Exploring a nanobody interface with a Flavobacteriales lipoprotein

A phenylalanine on a loop, flanked by a glycine and a valine, marks the site on our target, a lipoprotein from Flavobacteriales. Around it, loops and strands present a mixture of hydrophobic, polar and charged side chains. The binder is a nanobody. All structures and binding outcomes here come from computation, and none has been measured.

Target sequence: MKNLITAIAITTLVVSCSKKDAQSTANQSDSTKIVDSINAARTKINDSIKAKNSENNFKDFSGDHKFTYQSQNSSTKTGSVNFKKMGRDDYDVSGSIKSGEISVTIKGSAVVVSPKHLNFTGEITQSISSDNNGKPYTRKGTKTFMSKDGGKTWRLQDMVNGSGFVDYIDIHF

Starting nanobody: QVQLQESGGGLVQAGGSLRLSCAASGSIFSDSPMGWYRQAPGKQREFVAISAPDGNKYAGSVKGRFTISRDNAKNTVYLQMNSLEPEDTAVYYCNVQMMPDDYWGQGTQVTVSA

Co-folded model of the target and the binder:
């Protein structure tokens, strides 16, 4: 029976420590649940803000589109261009045309700035193996594609190549 | 069908000026590039200047001396040629590029004497 009284005293200290630890643990657990709930609410708000900030003002260019090249005295050459959405009206752009002796590549970024204007920044490179000894011609910097048909065809406005001749470089919807 | 009518060629002394004009008859698009090319005897036809929607471009040999301008209401392109040199002597051709078709003028002779 003396061991039972000592065990009760130890149990009372353990219960007091357990109550303080349980109450401390309960207070920490409640504080952790409150902090986790606040962080979850903040994440939800931040995700909602990101979604709204990503809404396009203009035409959605996302995905794969027909990409064409035409020079004087040649048939239209066809390939594909991909627009990967990066934000509001903002895209990463990559595409190519490979058709016999002709190769065209486009790589860069683009922003749709009006119902009929797309600003592309990057490089558009063409090479014709039978022409210019296969030397490529590269358009660098910021270039405009413009639509005159309600967004069905978007034509590169930098039409004139290094030899002074016009090329049509078009994105089709 | 588009026809191009060139004028303003002639004989001029070195350091002189000429203004070429090219009027297009028929329907052309206001965004169709119009420009000037030249061919000297025994040489290939070479680019001189072009007016396009993204702005004007010039061959390096004429930049700063020649100025292209365009009047869309008249379907006319102009080439102001200043500080002419004997090496500018050529037949100058007007061009309109409306693919798949392109249209050429008959050419106008420019002769620059020393």
């Amino acid at each position: 029976m003396k061991n039972l009284i000592t065990a009760i005293a130890i149990t009372t200290l353990v219960v007091s420590c357990s109550k303080k630890d349980a109450q401390s643990t309960a207070n920490q657990s409640d504080s952790t649940k409150i902090v986790d709930s606040i962080n979850a609410a903040r994440t939800k708000i931040n995700d909602s803000i990101k979604a709204k900030n990503s809404e396009n003002n203009f035409k959605d260019f996302s995905g794969d589109h027909k990409f064409t090249y035409q020079s004087q005295n040649s048939s239209t050459k066809t390939g594909s261009v991909n627009f990967k959405k990066m934000g509001r009206d903002d895209y990463d752009v990559s595409g190519s045309i490979k058709s016999g002796e002709i190769s065209v590549t486009i790589k860069g970024s683009a922003v749709v700035v009006s119902p009929k204007h797309l600003n592309f920044t990057g490089e558009i490179t063409q090479s014709i193996s039978s022409d210019n000894n296969g030397k490529p011609y590269t358009r660098k910097g910021t270039k405009t594609f413009m639509s005159k048909d309600g967004g069905k065809t978007w034509r590169l406005q930098d039409m004139v190549n290094g030899s002074g001749f016009v090329d049509y470089i078009d994105i089709h919807f | 069908q588009v026809q191009l009518q060139e004028s303003g060629g002639g004989l001029v002394q070195a350091g002189g000026s000429l203004r070429l004009s090219c009027a297009a008859s028929g329907s052309i698009f206001s965004d169709s590039p119009m420009g000037w090319y030249r061919q000297a005897p025994g040489k290939q036809r070479e680019f001189v200047a072009i007016s396009a929607p993204d702005g004007n471009k010039y061959a390096g040999s004429v930049k700063g001396r020649f100025t292209i301008s365009r009047d869309n209401a008249k379907n006319t392109v102009y080439l102001q040629m200043n500080s002419l040199e004997p090496e500018d002597t050529a037949v100058y051709y007007c061009n309109v590029q409306m693919m798949p078709d392109d249209y050429w003028g008959q050419g106008t002779q420019v002769t620059v004497s020393a």

Residues are numbered sequentially along each chain, without an antibody numbering scheme. Each mutant is made from the best design so far, and every swap is in the nanobody.

Mutant 1. We swap D to Y at position 31, in CDR1. This form is predicted to perform worse than the starting design. D31 makes a salt bridge with the target's K148, which a neutral tyrosine cannot replace. That loss is a likely cause, although the mutant has no reliable modelled placement to confirm it.

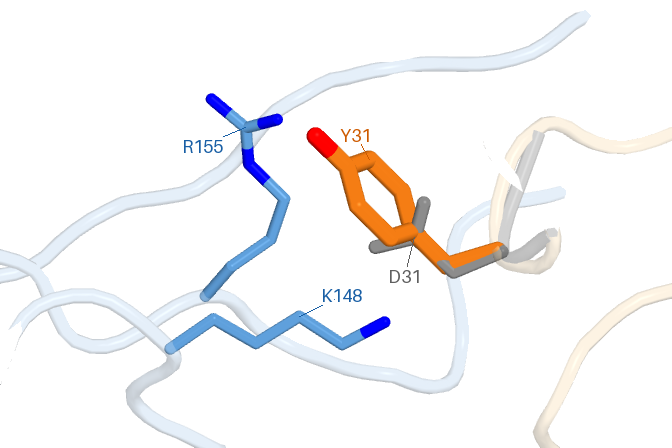
D to Y at position 31, overlaid on the earlier pose, with the old side chain gray, the new one orange and target residues K148 and R155 blue. Each close-up shows one of several predicted models, with close polar atoms joined by dashes; the discussion ignores those that don't recur across predictions.

Mutant 2. Swapping Q to Y at position 97, in CDR3, pushes predicted binding downward. Q97 rests against the target's F165 and V166 and hydrogen bonds to the V166 backbone. The mutant's position on the target is uncertain, so we cannot tell what the ring does in its place.

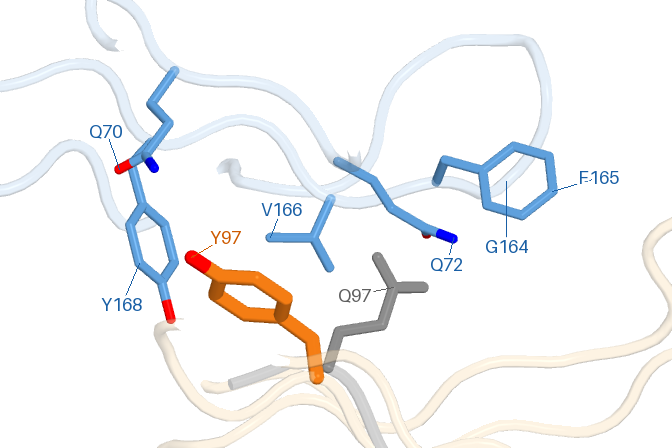
Q to Y at position 97, overlaid on the earlier pose near target residues F165, V166 and Y168.

Mutant 3. With D to Y at position 54, in CDR2, computed binding is impaired. D54 lies against the target's Q157 and D158, putting two negative charges close together. Removing one looks helpful on paper, but no dependable binding arrangement emerges, and the contacts leave the loss unexplained.

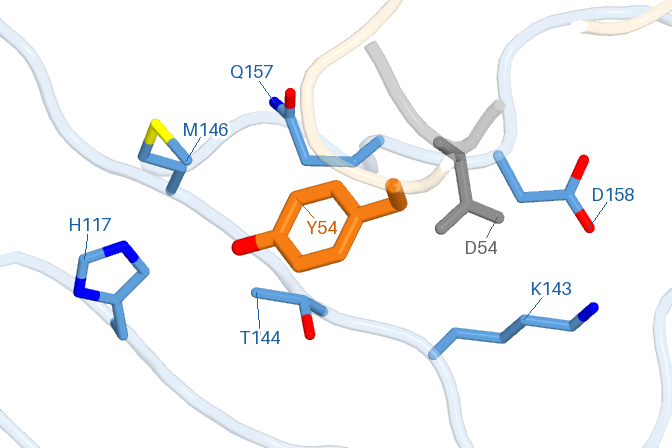
D to Y at position 54, with target residues M146, Q157 and D158.

Mutant 4. We combine S to T at position 30, in CDR1, with D to K at position 54. The pair is predicted to perform worse than the best design so far. S30 has no lasting target contact. Lysine at 54 could in principle attract the target's D158, but the model is too uncertain to show this, and neither swap can be blamed alone.

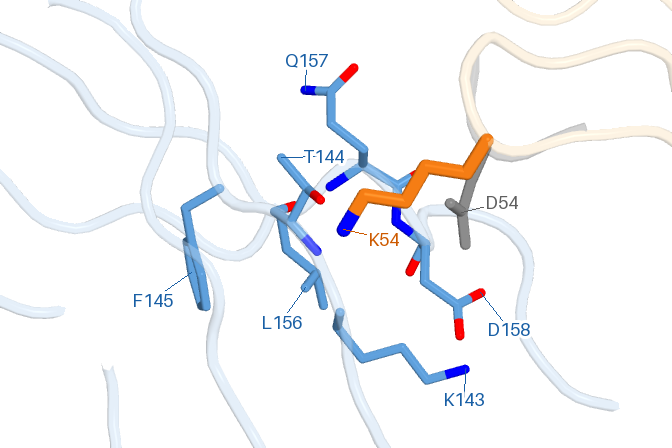
D to K at position 54, overlaid on the earlier pose near target residues T144, Q157 and D158.

Mutant 5. Swapping P to D at position 53, in CDR2, lowers expected binding. P53 only grazes the target's Q157 and M159, and the mutant cannot be placed reliably. Proline restricts the backbone, so losing it may loosen a useful loop shape.

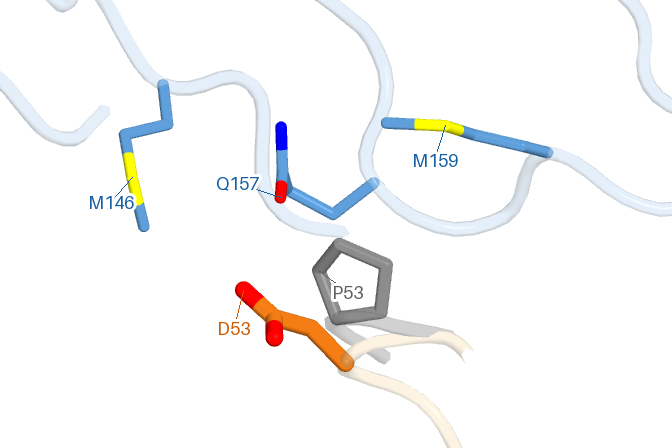
P to D at position 53, with target residues M146, Q157 and M159.

Mutant 6. With S to D at position 32, in CDR1, predicted binding is improved. Neither side chain holds a steady contact with the target, and the nanobody's D102 loses its hydrogen bond to the target's Q72. These contacts do not explain the gain, which may be indirect. We carry D32 forward.

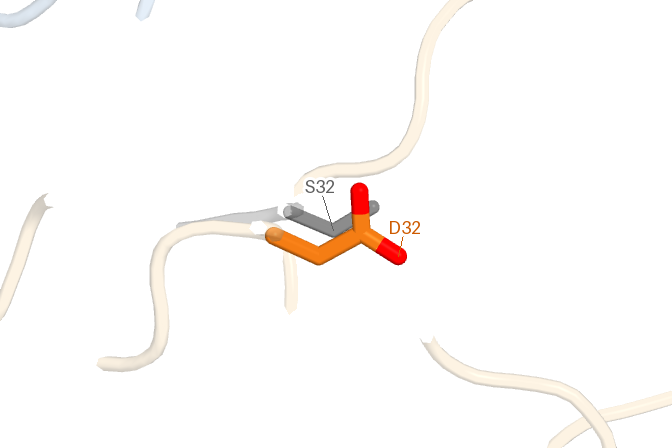
S to D at position 32, with no target residue near enough to draw.

Mutant 7. We pair Q to Y at position 97 with D to G at position 101, both in CDR3. This form is computed to perform worse than the best design so far. In that design, Q97 hydrogen bonds to the target's Q72 and V166 backbone. Y97 gives up both bonds and the F165 contact, instead lying against V166 and Y168, with a backbone hydrogen bond to the latter. D101 only brushes the target's Q72, and G101 has no stable contact. The nanobody's M99 also loses contact with the target's S71 and Q72 and its backbone bond to Y168, suggesting an unfavorable loop shift.

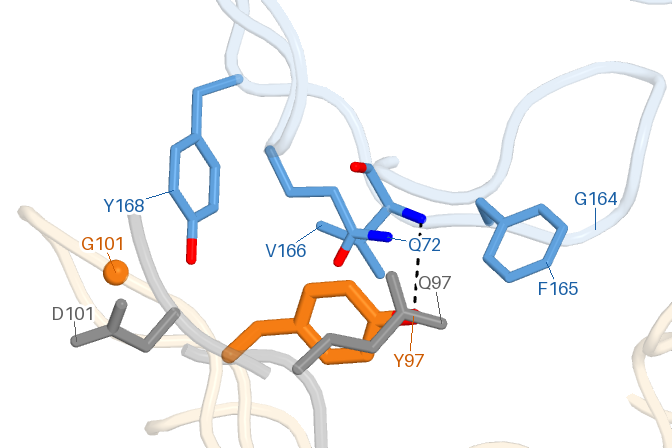
Q to Y at position 97 and D to G at position 101, with target residues Q72, F165, V166 and Y168.

Mutant 8. Swapping P to S at position 53 pushes modelled binding downward. Serine turns proline's faint touch on the target's Q157 into a hydrogen bond, yet this does not pay off. As with aspartate, the cost may lie in giving up proline's rigidity.

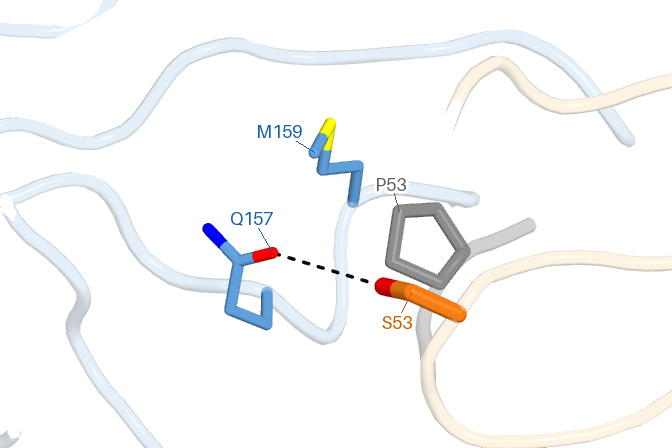
P to S at position 53, with target residues Q157 and M159.

Mutant 9. With F to D at position 29, in CDR1, expected binding is impaired. F29 makes no persistent target contact, and the mutant has no trustworthy placement. A phenylalanine here often tucks into the nanobody itself, so a charge may disturb the loop's support.

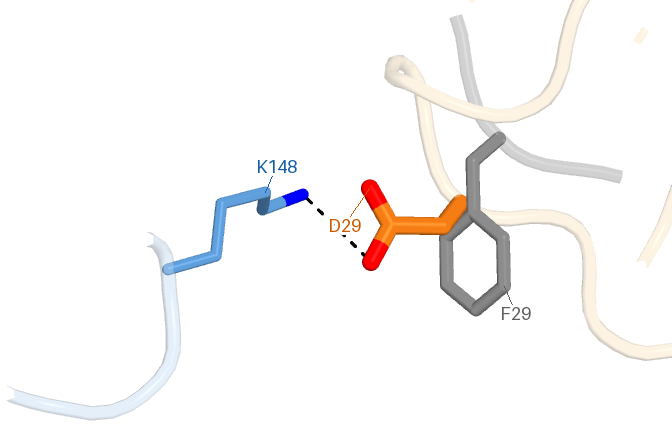
F to D at position 29, with target residue K148.

Mutant 10. We combine Q to Y at position 97 with D to L at position 102, in CDR3. This form is predicted to outperform the best design so far. Y97 stays against the target's F165 and V166, though without glutamine's hydrogen bonds. L102 leans on the target's Q72 as aspartate did, while the nanobody's M99 loses touch with Q70. Leucine may supply an uncharged surface that suits the ring, but it is never tested alone, so the credit belongs to the pair. Both swaps join D32.

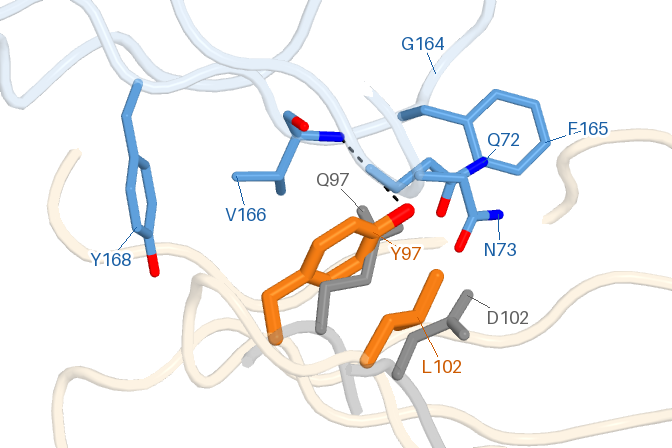
Q to Y at position 97 and D to L at position 102, with target residues Q72, F165 and V166.

Mutant 11. Together, D to I at position 31 and D to F at position 54 push predicted binding sharply downward. Isoleucine cannot keep the salt bridge to the target's K148, and phenylalanine adds bulk where D54 meets the target's Q157 and D158. Hydrophobic groups may suit these polar spots poorly, but the model offers no reliable complex, and the two effects cannot be separated.

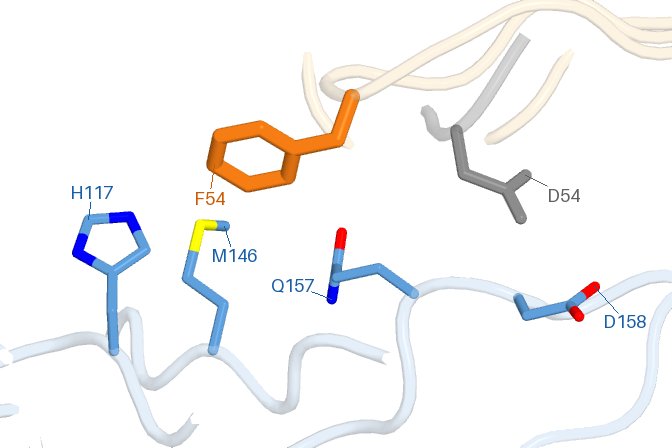
D to F at position 54, with target residues M146, Q157 and D158.

Mutant 12. With Y to D at position 97, computed binding is severely impaired. Y97 covers the target's hydrophobic F165 and V166. The mutant's placement is unresolved, but a short, charged side chain would plausibly lose that packing and be costly to bury.

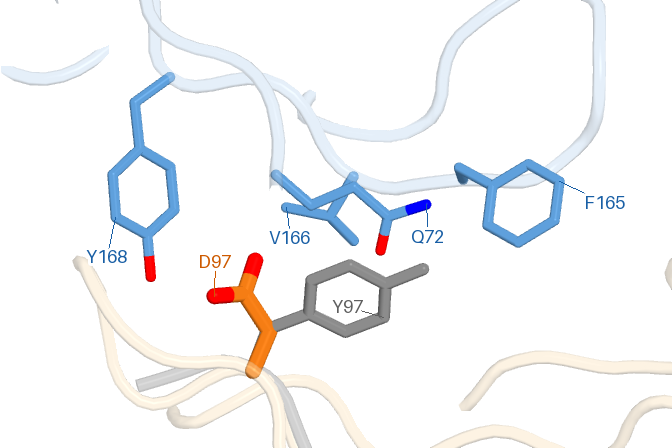
Y to D at position 97, overlaid on the earlier pose near target residues F165, V166 and Y168.

Mutant 13. We swap Y to F at position 97 and M to Y at position 99, in CDR3. This form is predicted to perform far worse than the best design so far. Position 97 loses its hydroxyl beside the target's F165 and V166, while a rigid, hydroxyl-bearing ring replaces the flexible methionine against S71, Q72 and Y168. With no credible bound structure, either swap or both could be responsible.

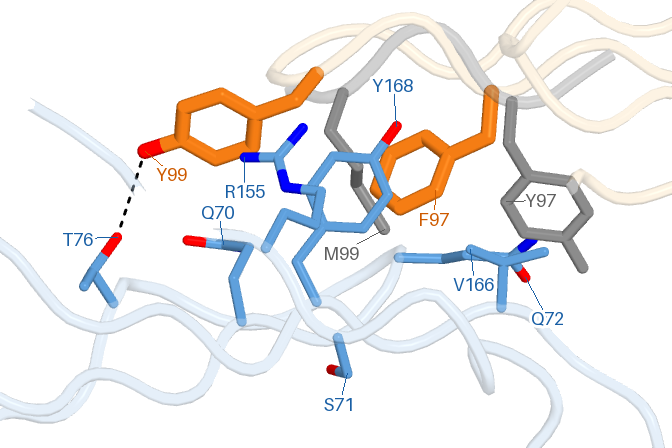
Y to F at position 97 and M to Y at position 99, with target residues Q70, R155, V166 and Y168.

Mutant 14. Swapping M to F at position 99 pushes predicted binding strongly upward. M99 touches the target's S71, Q72 and Y168, with a backbone hydrogen bond to Y168. F99 instead nestles against Q70, R155 and Y168, all on strands. A flat ring probably suits their amide, guanidinium and aromatic surfaces. The gain comes even though the nanobody's P33 and Y97 lose contact with the target's M159 and F165, respectively. We keep F99.

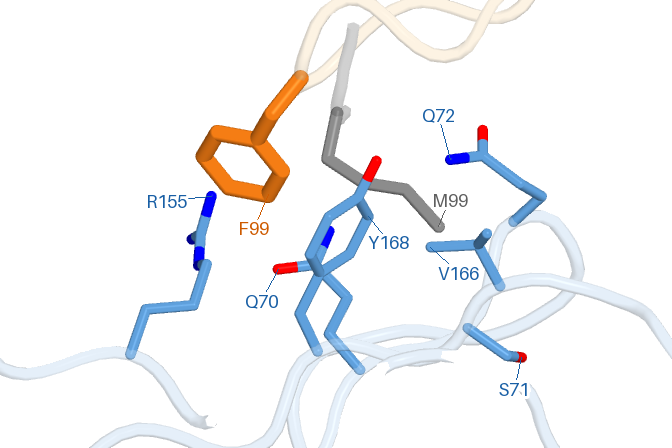
M to F at position 99, with target residues Q70, R155 and Y168.

Mutant 15. With D to E at position 54, modelled binding is impaired. The longer glutamate keeps the contacts with the target's Q157 and D158 and adds a hydrogen bond to its T144 backbone. The like charges remain close, however, and the contacts give no clear reason why aspartate fares better.

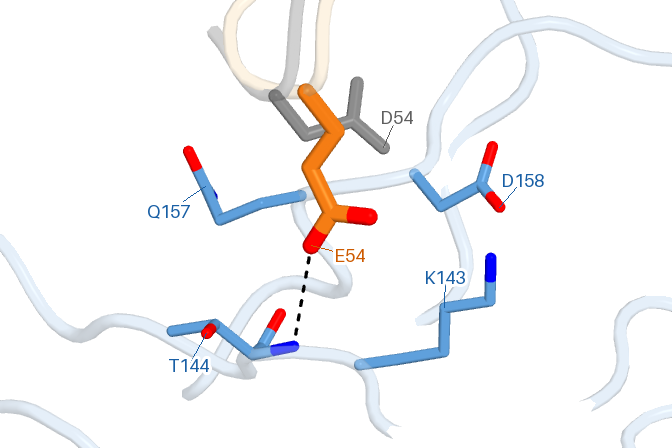
D to E at position 54, with target residues T144, Q157 and D158.

The best design overall is mutant 14, carrying S to D at position 32, Q to Y at position 97, M to F at position 99 and D to L at position 102. It is predicted to bind far better than the start, with a confidently modelled interface.

Final nanobody: QVQLQESGGGLVQAGGSLRLSCAASGSIFSDDPMGWYRQAPGKQREFVAISAPDGNKYAGSVKGRFTISRDNAKNTVYLQMNSLEPEDTAVYYCNVYMFPDLYWGQGTQVTVSA

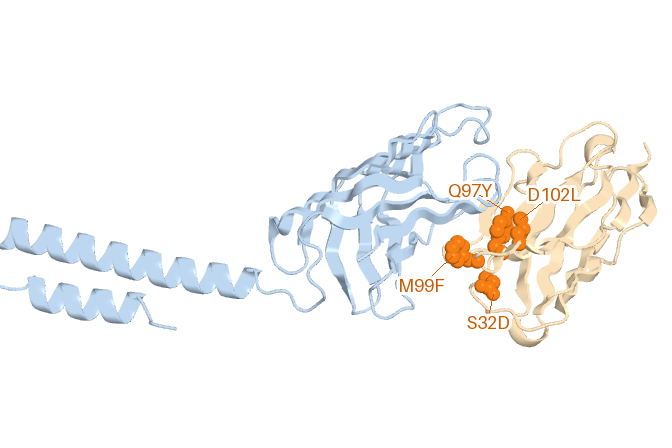
The final complex, with the target pale blue, the nanobody pale orange and the side chains that differ from the start as orange spheres.

For this target, the predictions favor a CDR3 with aromatic and hydrophobic contacts: phenylalanine at 99 against the target's Q70, R155 and Y168, and tyrosine at 97 against V166, hydrogen bonding to its backbone. That tyrosine is favored only alongside leucine at 102, which meets the target's Q72.

Around this center, they favor aspartate at 31 for the salt bridge to the target's K148, proline at 53 against M159, and aspartate at 32 and 54 for less clear reasons. The nanobody's P33, Y37, F47, I50 and K57, never varied, complete the modelled interface with the target's Y137, V160 and G164 to V166.

The predictions argue against aspartate at 29 or 97, against F97 combined with Y99, and against replacing D31, P53 or D54, even when a swap offers a new hydrogen bond or removes an apparent charge clash.